# Nanobody substitutions against a Halodesulfovibrio cupin domain protein

The target was a cupin domain-containing protein from Halodesulfovibrio.

Target sequence: MHKSSILKNAVFNPDRVHERLIHESENAKIKSLHIKAGQEIPVQERKELGETMIVVLSGEGQLLGKHGVLDTLVRGDVVVADLRVPHGLRAKRDMTILASYTPAQENQEEL

Starting nanobody, numbered sequentially along the chain: QVQLVESGGGLVQPGRSLRLSCAASGYTVSLYRAAWYRQAPGKQRELVASIFADSGTFYADSVKGRFTISRDNGKNTVYLQMNSLKPEDTAVYYCNVGGGKYWGQGTQVTVSS

Here is the predicted structure of the unmutated complex.
Amino acid sequence: MHKSSILKNAVFNPDRVHERLIHESENAKIKSLHIKAGQEIPVQERKELGETMIVVLSGEGQLLGKHGVLDTLVRGDVVVADLRVPHGLRAKRDMTILASYTPAQENQEEL
Amino acid sequence: QVQLVESGGGLVQPGRSLRLSCAASGYTVSLYRAAWYRQAPGKQRELVASIFADSGTFYADSVKGRFTISRDNGKNTVYLQMNSLKPEDTAVYYCNVGGGKYWGQGTQVTVSS
């Protein structure tokens, strides 16, 4: 049993998106993403089967798809996506995200 | 191999303008986010402006209305037009791509009378 306080201990890197691993098992990978205003996680898709759940814990930004901005995101919003569907995130204000991947994905460098 | 070469810095008087250029190779600036950062002596490097793949932009509050980021996809080059320069804009300006992964060597901008 593990507890993590994502918002209390949020740290932003001015030069790049900062991520922290919260949990990893064969069943799931869970991390937090800390995206300063003006940074983004670029649109990409994975080759493997799986789902991601993205929860906006604070801040606001944009959900990105293959052809541009799909929607705005604010605190409390949840995005569930097939990992093979192109998706990304852009921060309008400093934004903290909880991201979960099921099953756990190897060689993951961003979303 | 990604290479970024900044140019266009110099010494200018307050109120004047400069245009910075970042020529990229090994990285296609039209497909991804590109950014300008600056670092003043004794301070942390800060984001000045971003231009995104969809041509959306972001500006730090301290430069909004004075600076404009743009790109020329045919030249694979990112620009920063800096108008109404202030002494507080004095810094080394860096081009960045790859989400913080690739940086140029920087170009000095000095604004003083």
């Amino acid at each position: 049993m593990h507890k993590s306080s994502i918002l209390k201990n949020a740290v932003f890197n001015p030069d790049r998106v900062h991520e922290r691993l919260i949990h990893e098992s064969e069943n799931a990978k869970i991390k937090s993403l800390h995206i300063k205003a003006g940074q983004e996680i670029p649109v990409q898709e994975r080759k493997e089967l799986g789902e991601t759940m993205i929860v906006v814990l604070s801040g606001e930004g944009q959900l990105l798809g293959k052809h541009g901005v799909l929607d705005t995101l604010v605190r409390g919003d949840v995005v569930v996506a097939d990992l093979r569907v192109p998706h990304g995130l852009r921060a309008k204000r400093d934004m903290t995200i909880l991201a979960s991947y099921t099953p756990a994905q190897e060689n993951q460098e961003e979303l | 191999q990604v290479q970024l070469v900044e140019s266009g810095g110099g010494l200018v008087q307050p109120g004047r303008s400069l245009r910075l250029s970042c020529a990229a190779s090994g990285y296609t600036v039209s497909l991804y986010r590109a950014a300008w950062y600056r670092q003043a002596p004794g301070k942390q490097r800060e984001l000045v402006a971003s231009i995104f793949a969809d041509s959306g932009t972001f500006y730090a509050d301290s430069v909004k209305g004075r600076f404009t980021i743009s790109r020329d996809n045919g030249k694979n080059t990112v620009y920063l037009q800096m108008n109404s320069l202030k002494p507080e804009d004095t810094a080394v300006y860096y081009c960045n791509v790859g989400g913080g992964k690739y940086w140029g060597q920087g170009t000095q901008v000095t604004v003083s009378s």

Nothing was measured in the laboratory: the structures were computed, and each effect was judged from a model's score for the predicted interface.

## CDR1 and CDR2

R33M+F58W ranked far lower than the starting nanobody, which remained the parent sequence. In the parent, R33 of CDR1 hydrogen-bonded to the backbone of target G38 and lay against target E40, while F58 of CDR2 rested on target A37 and G38. The variant could not be placed on the target with confidence, so its contacts were unknown. Methionine lacks arginine's charge and hydrogen-bond donors, and tryptophan needs more room than phenylalanine, so either substitution could have been responsible.

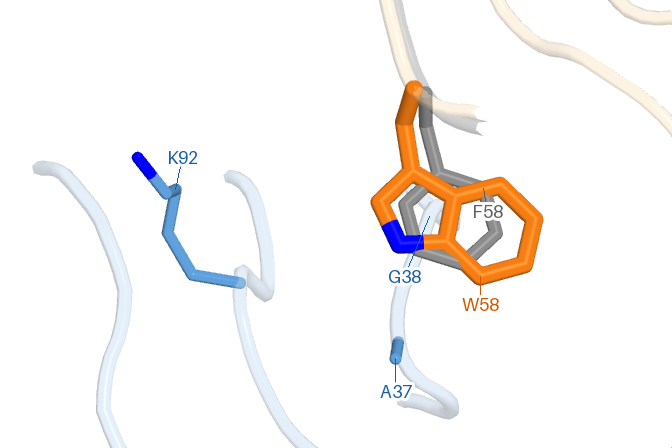
F58W is shown beside target A37, G38 and K92, with the old side chain in gray, the new one in orange and the target's residues in blue. The close-ups each come from a single predicted structure, whose polar contacts are dashed; some don't hold up in repeat predictions, and the text doesn't count them.

With R33K+S50W, predicted affinity fell steeply, and no reliable binding mode emerged. Binder R33 and the CDR2 residue S50 had both hydrogen-bonded to the backbone of target G38. Lysine retains the positive charge but not the flat, multi-donor guanidinium group, and tryptophan puts a large ring system in place of a small hydroxyl. Both bonds may have been disturbed.

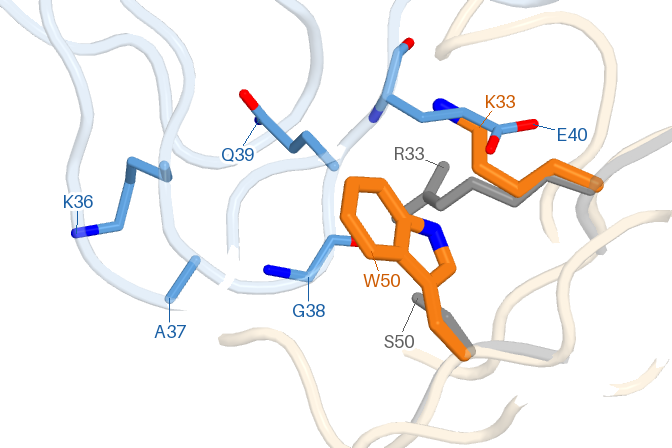
R33K+S50W, laid onto the parent's pose, is shown with target K36, A37, G38, Q39 and E40.

F52T+D54S, in CDR2, was also far inferior by the score. The binder's F52 ring had packed against target G38, E40 and R90, and its D54 had formed a salt bridge with that same arginine. Two small, neutral side chains could supply neither the broad surface nor the charge, which plausibly explained the uncertain placement, although their effects could not be separated.

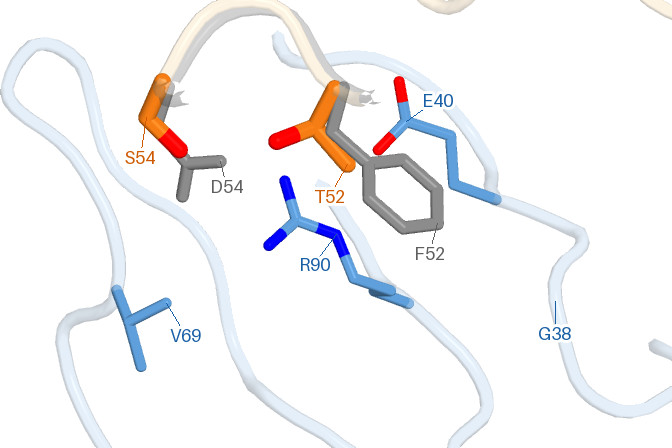
F52T+D54S, superimposed on the parent's pose, is shown with target G38, E40, V69 and R90.

The single substitution F52Y ranked lower and gave no dependable model of the complex. Tyrosine keeps the ring that lay against target G38, E40 and R90, adding only a hydroxyl at its tip. The decline suggested that this site had little room for the extra atom, or no suitable partner for a polar group.

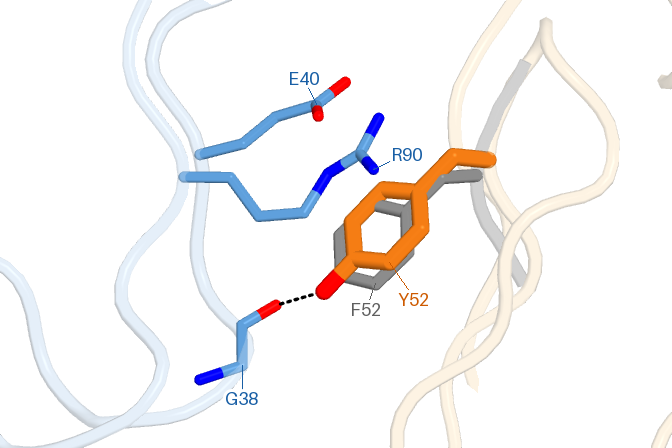
F52Y is shown with target G38, E40 and R90.

## CDR3 and the adjoining surface

Predicted affinity dropped sharply for S50Y+G99R, whose position on the target was unresolved. Binder S50 had hydrogen-bonded to the target G38 backbone, whereas G99 of CDR3 had only grazed target D15 and R16. Both replacements were much larger than the originals, so crowding at either site was possible.

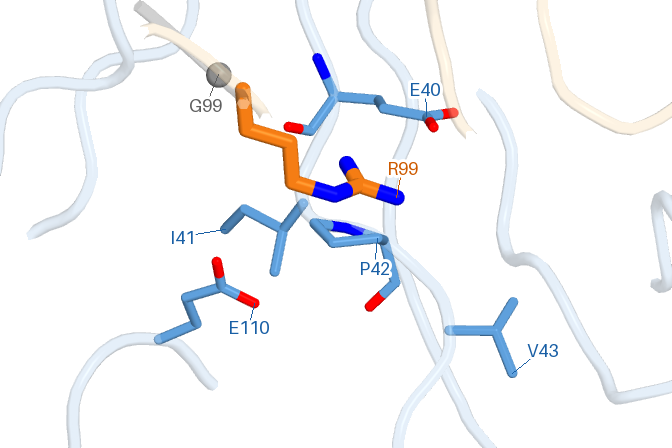
G99R, with the variant laid onto the parent's pose, is shown near target E40, I41, P42, V43 and E110.

R33N+G100R ranked far below the parent and likewise lacked a trustworthy pose. Asparagine is neutral and may have been too short to reproduce the contacts of binder R33 with target G38 and E40. In CDR3, G100 had lightly touched target D15 and R16, where an arginine could be attracted by the first but repelled by the second. Neither substitution could be blamed individually.

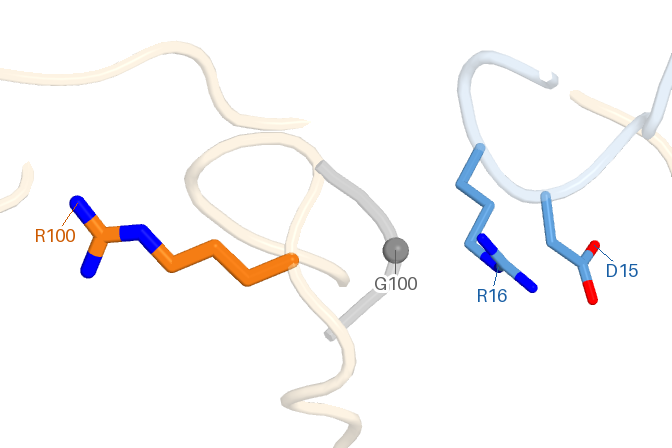
G100R, with the variant overlaid on the parent's pose, is shown beside target D15 and R16.

G99S was superior by the score and was carried into the parent sequence. The binder's serine kept the glycine's faint contacts with target D15 and R16 and added an equally faint one with target E40. These contacts did not clearly explain the gain. Serine is less flexible than glycine, so it may have steadied CDR3 while adding little bulk.

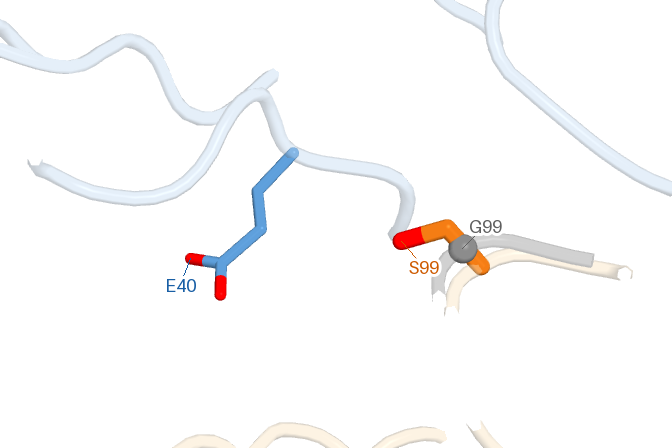
G99S is shown with target E40.

At the same position, S99W ranked far lower than the new parent, and the serine was retained. The light contacts with target D15, R16 and E40 gave way to a complex that could not be modelled confidently. A large, mostly nonpolar indole was probably a poor fit among these charged residues, even though the serine had hardly engaged them.

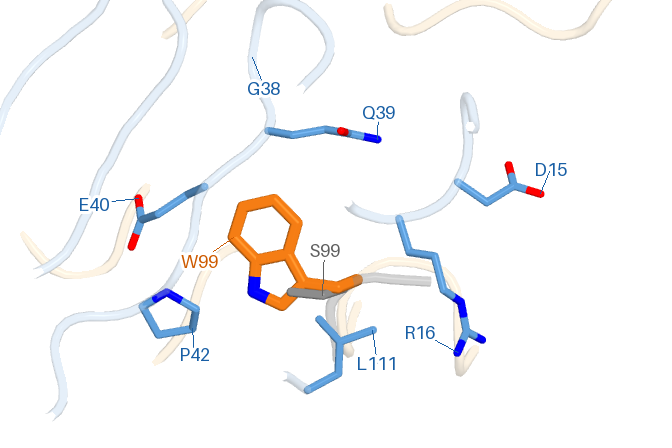
S99W is shown with target D15, R16, G38, Q39, E40, P42 and L111.

## CDR2 beside target G38 and R90

D54V caused a large fall in predicted affinity and left the binding mode uncertain. Valine is nonpolar and cannot make the salt bridge that binder D54 had formed with target R90. Because D54 was changed alone here, the result pointed to that charge pair as an important part of the interface.

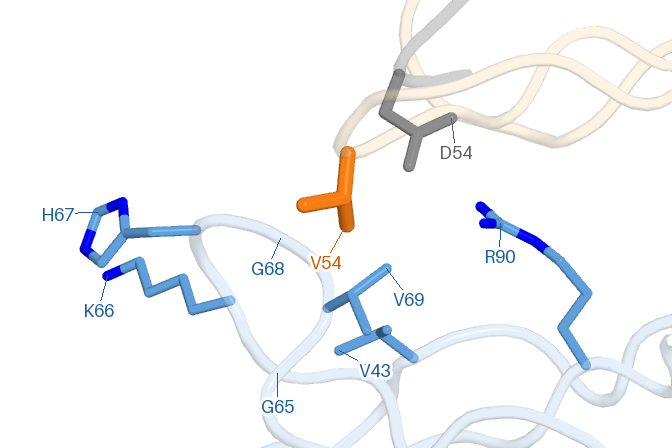
D54V is shown with target residues including V43, K66, H67, V69 and R90.

F58Y ranked about level with the parent and was not adopted. The binder's tyrosine packed against target A37 and G38 just as the phenylalanine had. The ring evidently supplied the contact, and the added hydroxyl brought no apparent benefit or cost. The same chemical change had been unfavorable at binder position 52, so the two aromatic sites were not equivalent.

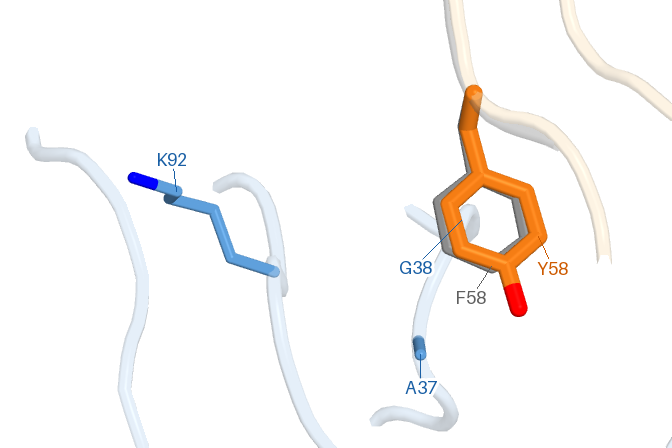
F58Y is shown with target A37, G38 and K92.

By the score, D54H was far inferior, with no well-defined pose. Histidine is polar and can form hydrogen bonds, but it carries no negative charge to pair with target R90. Polarity alone appeared insufficient to replace the binder's aspartate.

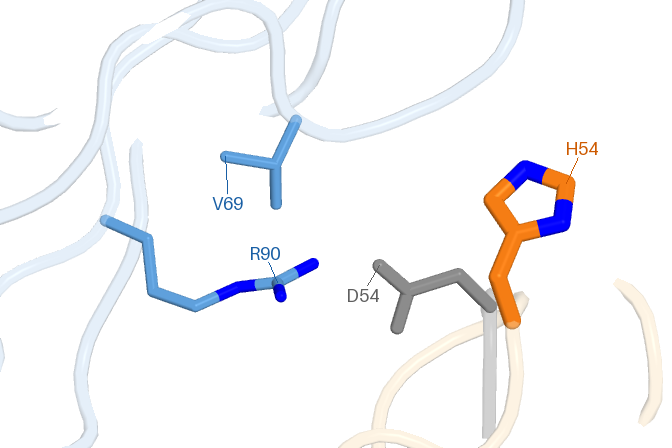
D54H, laid onto the parent's pose, is shown with target V69 and R90.

D54Y also ranked much lower, and its placement was unreliable. An aromatic ring can stack against an arginine, but there was no sign that this made up for the salt bridge to target R90. Valine, histidine and tyrosine differ widely in size and polarity, so their shared lack of negative charge was the simplest explanation.

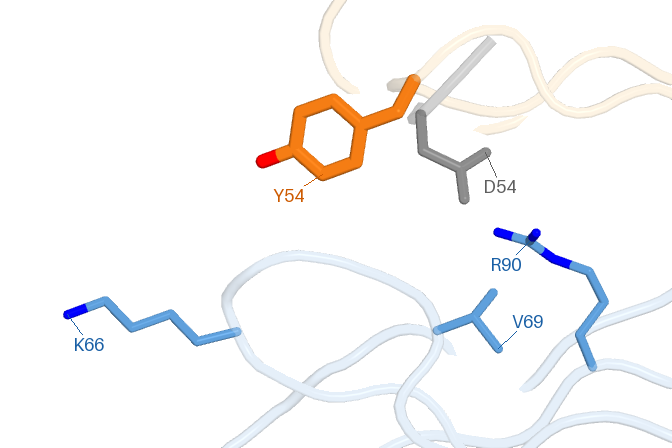
D54Y, superimposed on the parent's pose, is shown with target K66, V69 and R90.

For F52I, predicted affinity fell markedly and the model settled on no credible arrangement. Isoleucine is hydrophobic, but its branched chain probably could not cover target G38, E40 and R90 as the binder's flat phenyl ring had. Glycine leaves the backbone exposed, and arginine ends in a planar group, so both suit an aromatic face.

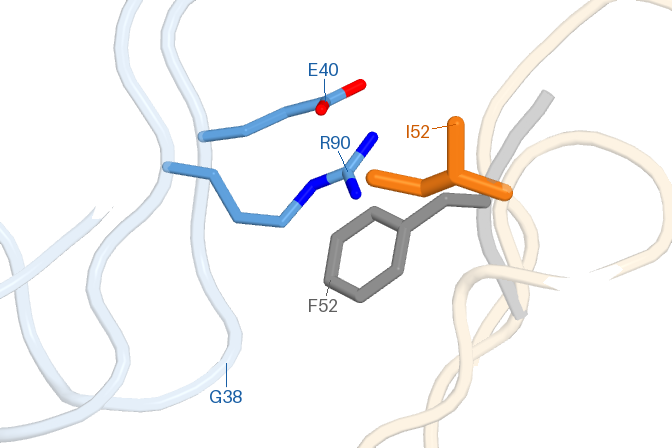
F52I, overlaid on the parent's pose, is shown with target G38, E40 and R90.

F52V was similarly far inferior by the score and again left the complex unresolved. Valine offers still less surface to the three target residues that binder F52 had touched. Both aliphatic replacements lost more ground than tyrosine had, which suggested that ring shape mattered here beyond hydrophobicity.

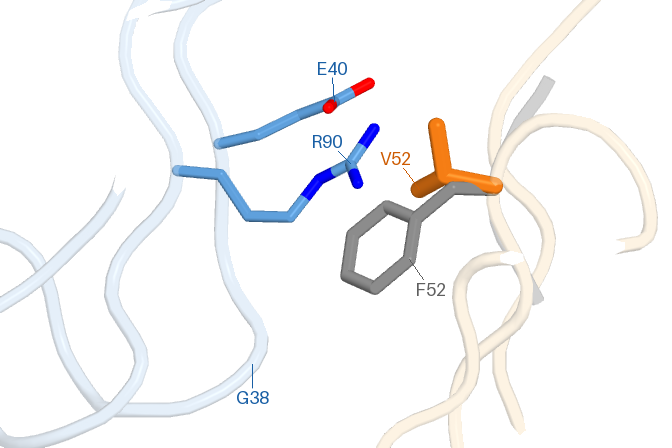
F52V, laid onto the parent's pose, is shown with target G38, E40 and R90.

S50N ranked far lower, without a dependable pose. Asparagine can donate a hydrogen bond, as binder S50 did to the target G38 backbone, but its amide is larger and reaches farther. The bond probably required a short side chain, an interpretation also consistent with the earlier paired variants carrying tryptophan or tyrosine here.

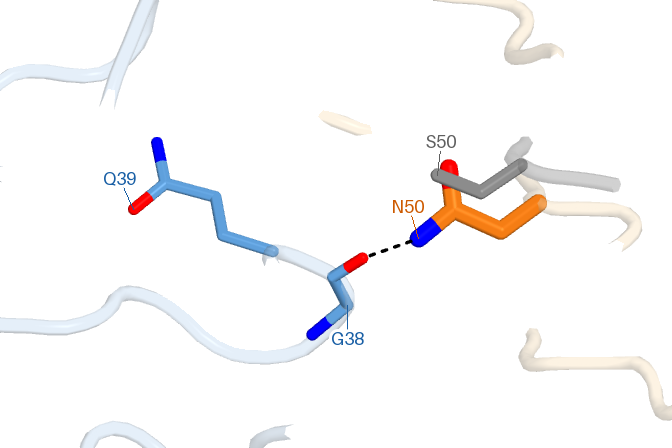
S50N is shown with target G38 and Q39.

Predicted affinity rose with G56D, which joined G99S in the parent sequence. This CDR2 glycine had made no consistent contact with the target, whereas the aspartate formed salt bridges with target R90 and K92. The gain most likely came from placing a second carboxylate, alongside binder D54, against this basic patch without giving up a contacting side chain.

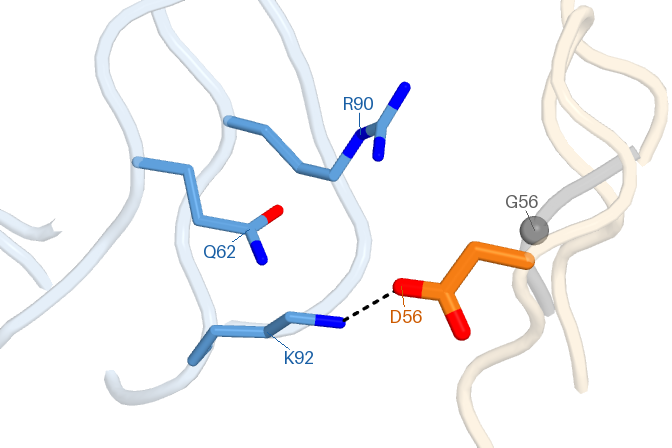
G56D is shown with target Q62, R90 and K92.

## CDR1 and the other loops

R33H ranked far below the updated parent and could not be positioned confidently. Histidine is shorter than arginine and mostly uncharged, so it probably could not both reach the target G38 backbone and lie along the acidic target E40. Tested alone, this substitution supported a specific need for binder R33 that the paired variants had only suggested.

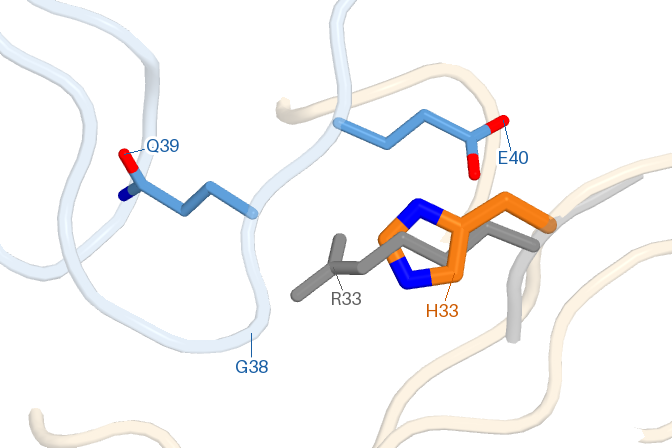
R33H is shown with target G38, Q39 and E40.

A steep fall in predicted affinity followed R33S+F58V, for which no convincing complex was obtained. Serine lacks the reach and charge of binder R33, and valine lacks the ring that binder F58 had laid on target A37 and G38. Changing R33 might have been enough to cause the fall, so the variant did not establish whether position 58 had to be aromatic.

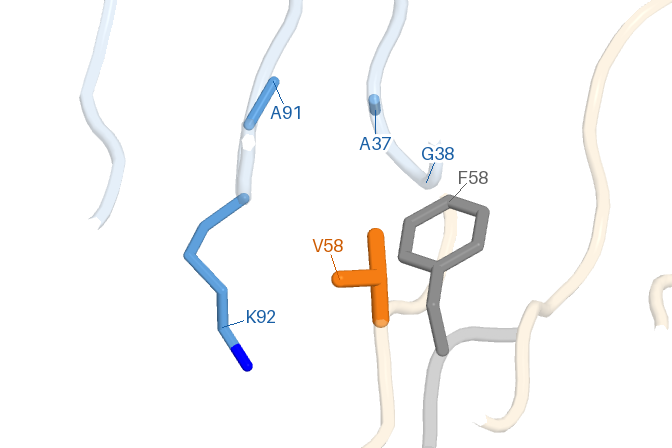
F58V is shown with target A37, G38, A91 and K92.

T28P+K101D ranked higher, and both substitutions were kept. Position 28 in CDR1 had no stable target contact as either threonine or proline. In CDR3, K101 had also made none, but D101 formed a salt bridge with target R16. In addition, the backbone of binder G100 gained a hydrogen bond to target R16, and framework Q44 came to rest against target P14. Reversing the charge near the arginine plausibly drew the loop closer, but an effect of proline on CDR1 shape could not be excluded.

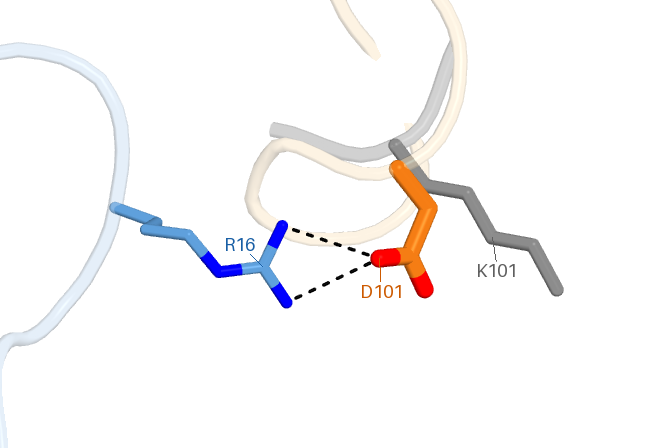
K101D is shown with target R16.

## The resulting complex

The best design carried T28P+G56D+G99S+K101D and ranked far higher than the starting nanobody, although its predicted interface was only moderately confident.

Final sequence: QVQLVESGGGLVQPGRSLRLSCAASGYPVSLYRAAWYRQAPGKQRELVASIFADSDTFYADSVKGRFTISRDNGKNTVYLQMNSLKPEDTAVYYCNVGSGDYWGQGTQVTVSS

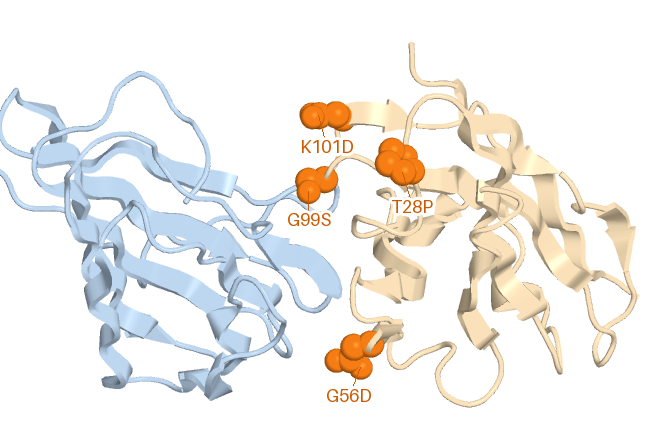
The whole final complex is shown with the target in pale blue, the binder in pale orange and the side chains that differ from the start as orange spheres.

## What the predictions favored

Around target G38, the predictions favored keeping the original binder residues: a long, positive arginine at 33, a small serine at 50 and a phenylalanine at 52. The first two hydrogen-bonded to the target backbone, and the third spanned target G38, E40 and R90. Binder position 58 accepted either phenylalanine or tyrosine against target A37 and G38.

Opposite the target's basic residues, the predictions favored acidic side chains. Binder D54 paired with target R90, and binder D56 with target R90 and K92. Binder D101 paired with target R16, although it was tested only together with T28P. At binder position 99, serine was preferred to glycine.

The nanobody framework completed the modelled interface. Its Y37, Q44, R45 and W103 met target P14 or D15, with a salt bridge from R45 to D15, and its L47 lay against target G38. These positions were never varied, so their preferences remained unknown.

The changes to avoid, according to the predictions, were replacing binder R33, enlarging S50, exchanging F52 for an aliphatic residue or tyrosine, removing the charge of D54 and adding a bulky side chain at 99. The favorable variants all left the established contacts in place and altered positions that had made little or no contact with the target.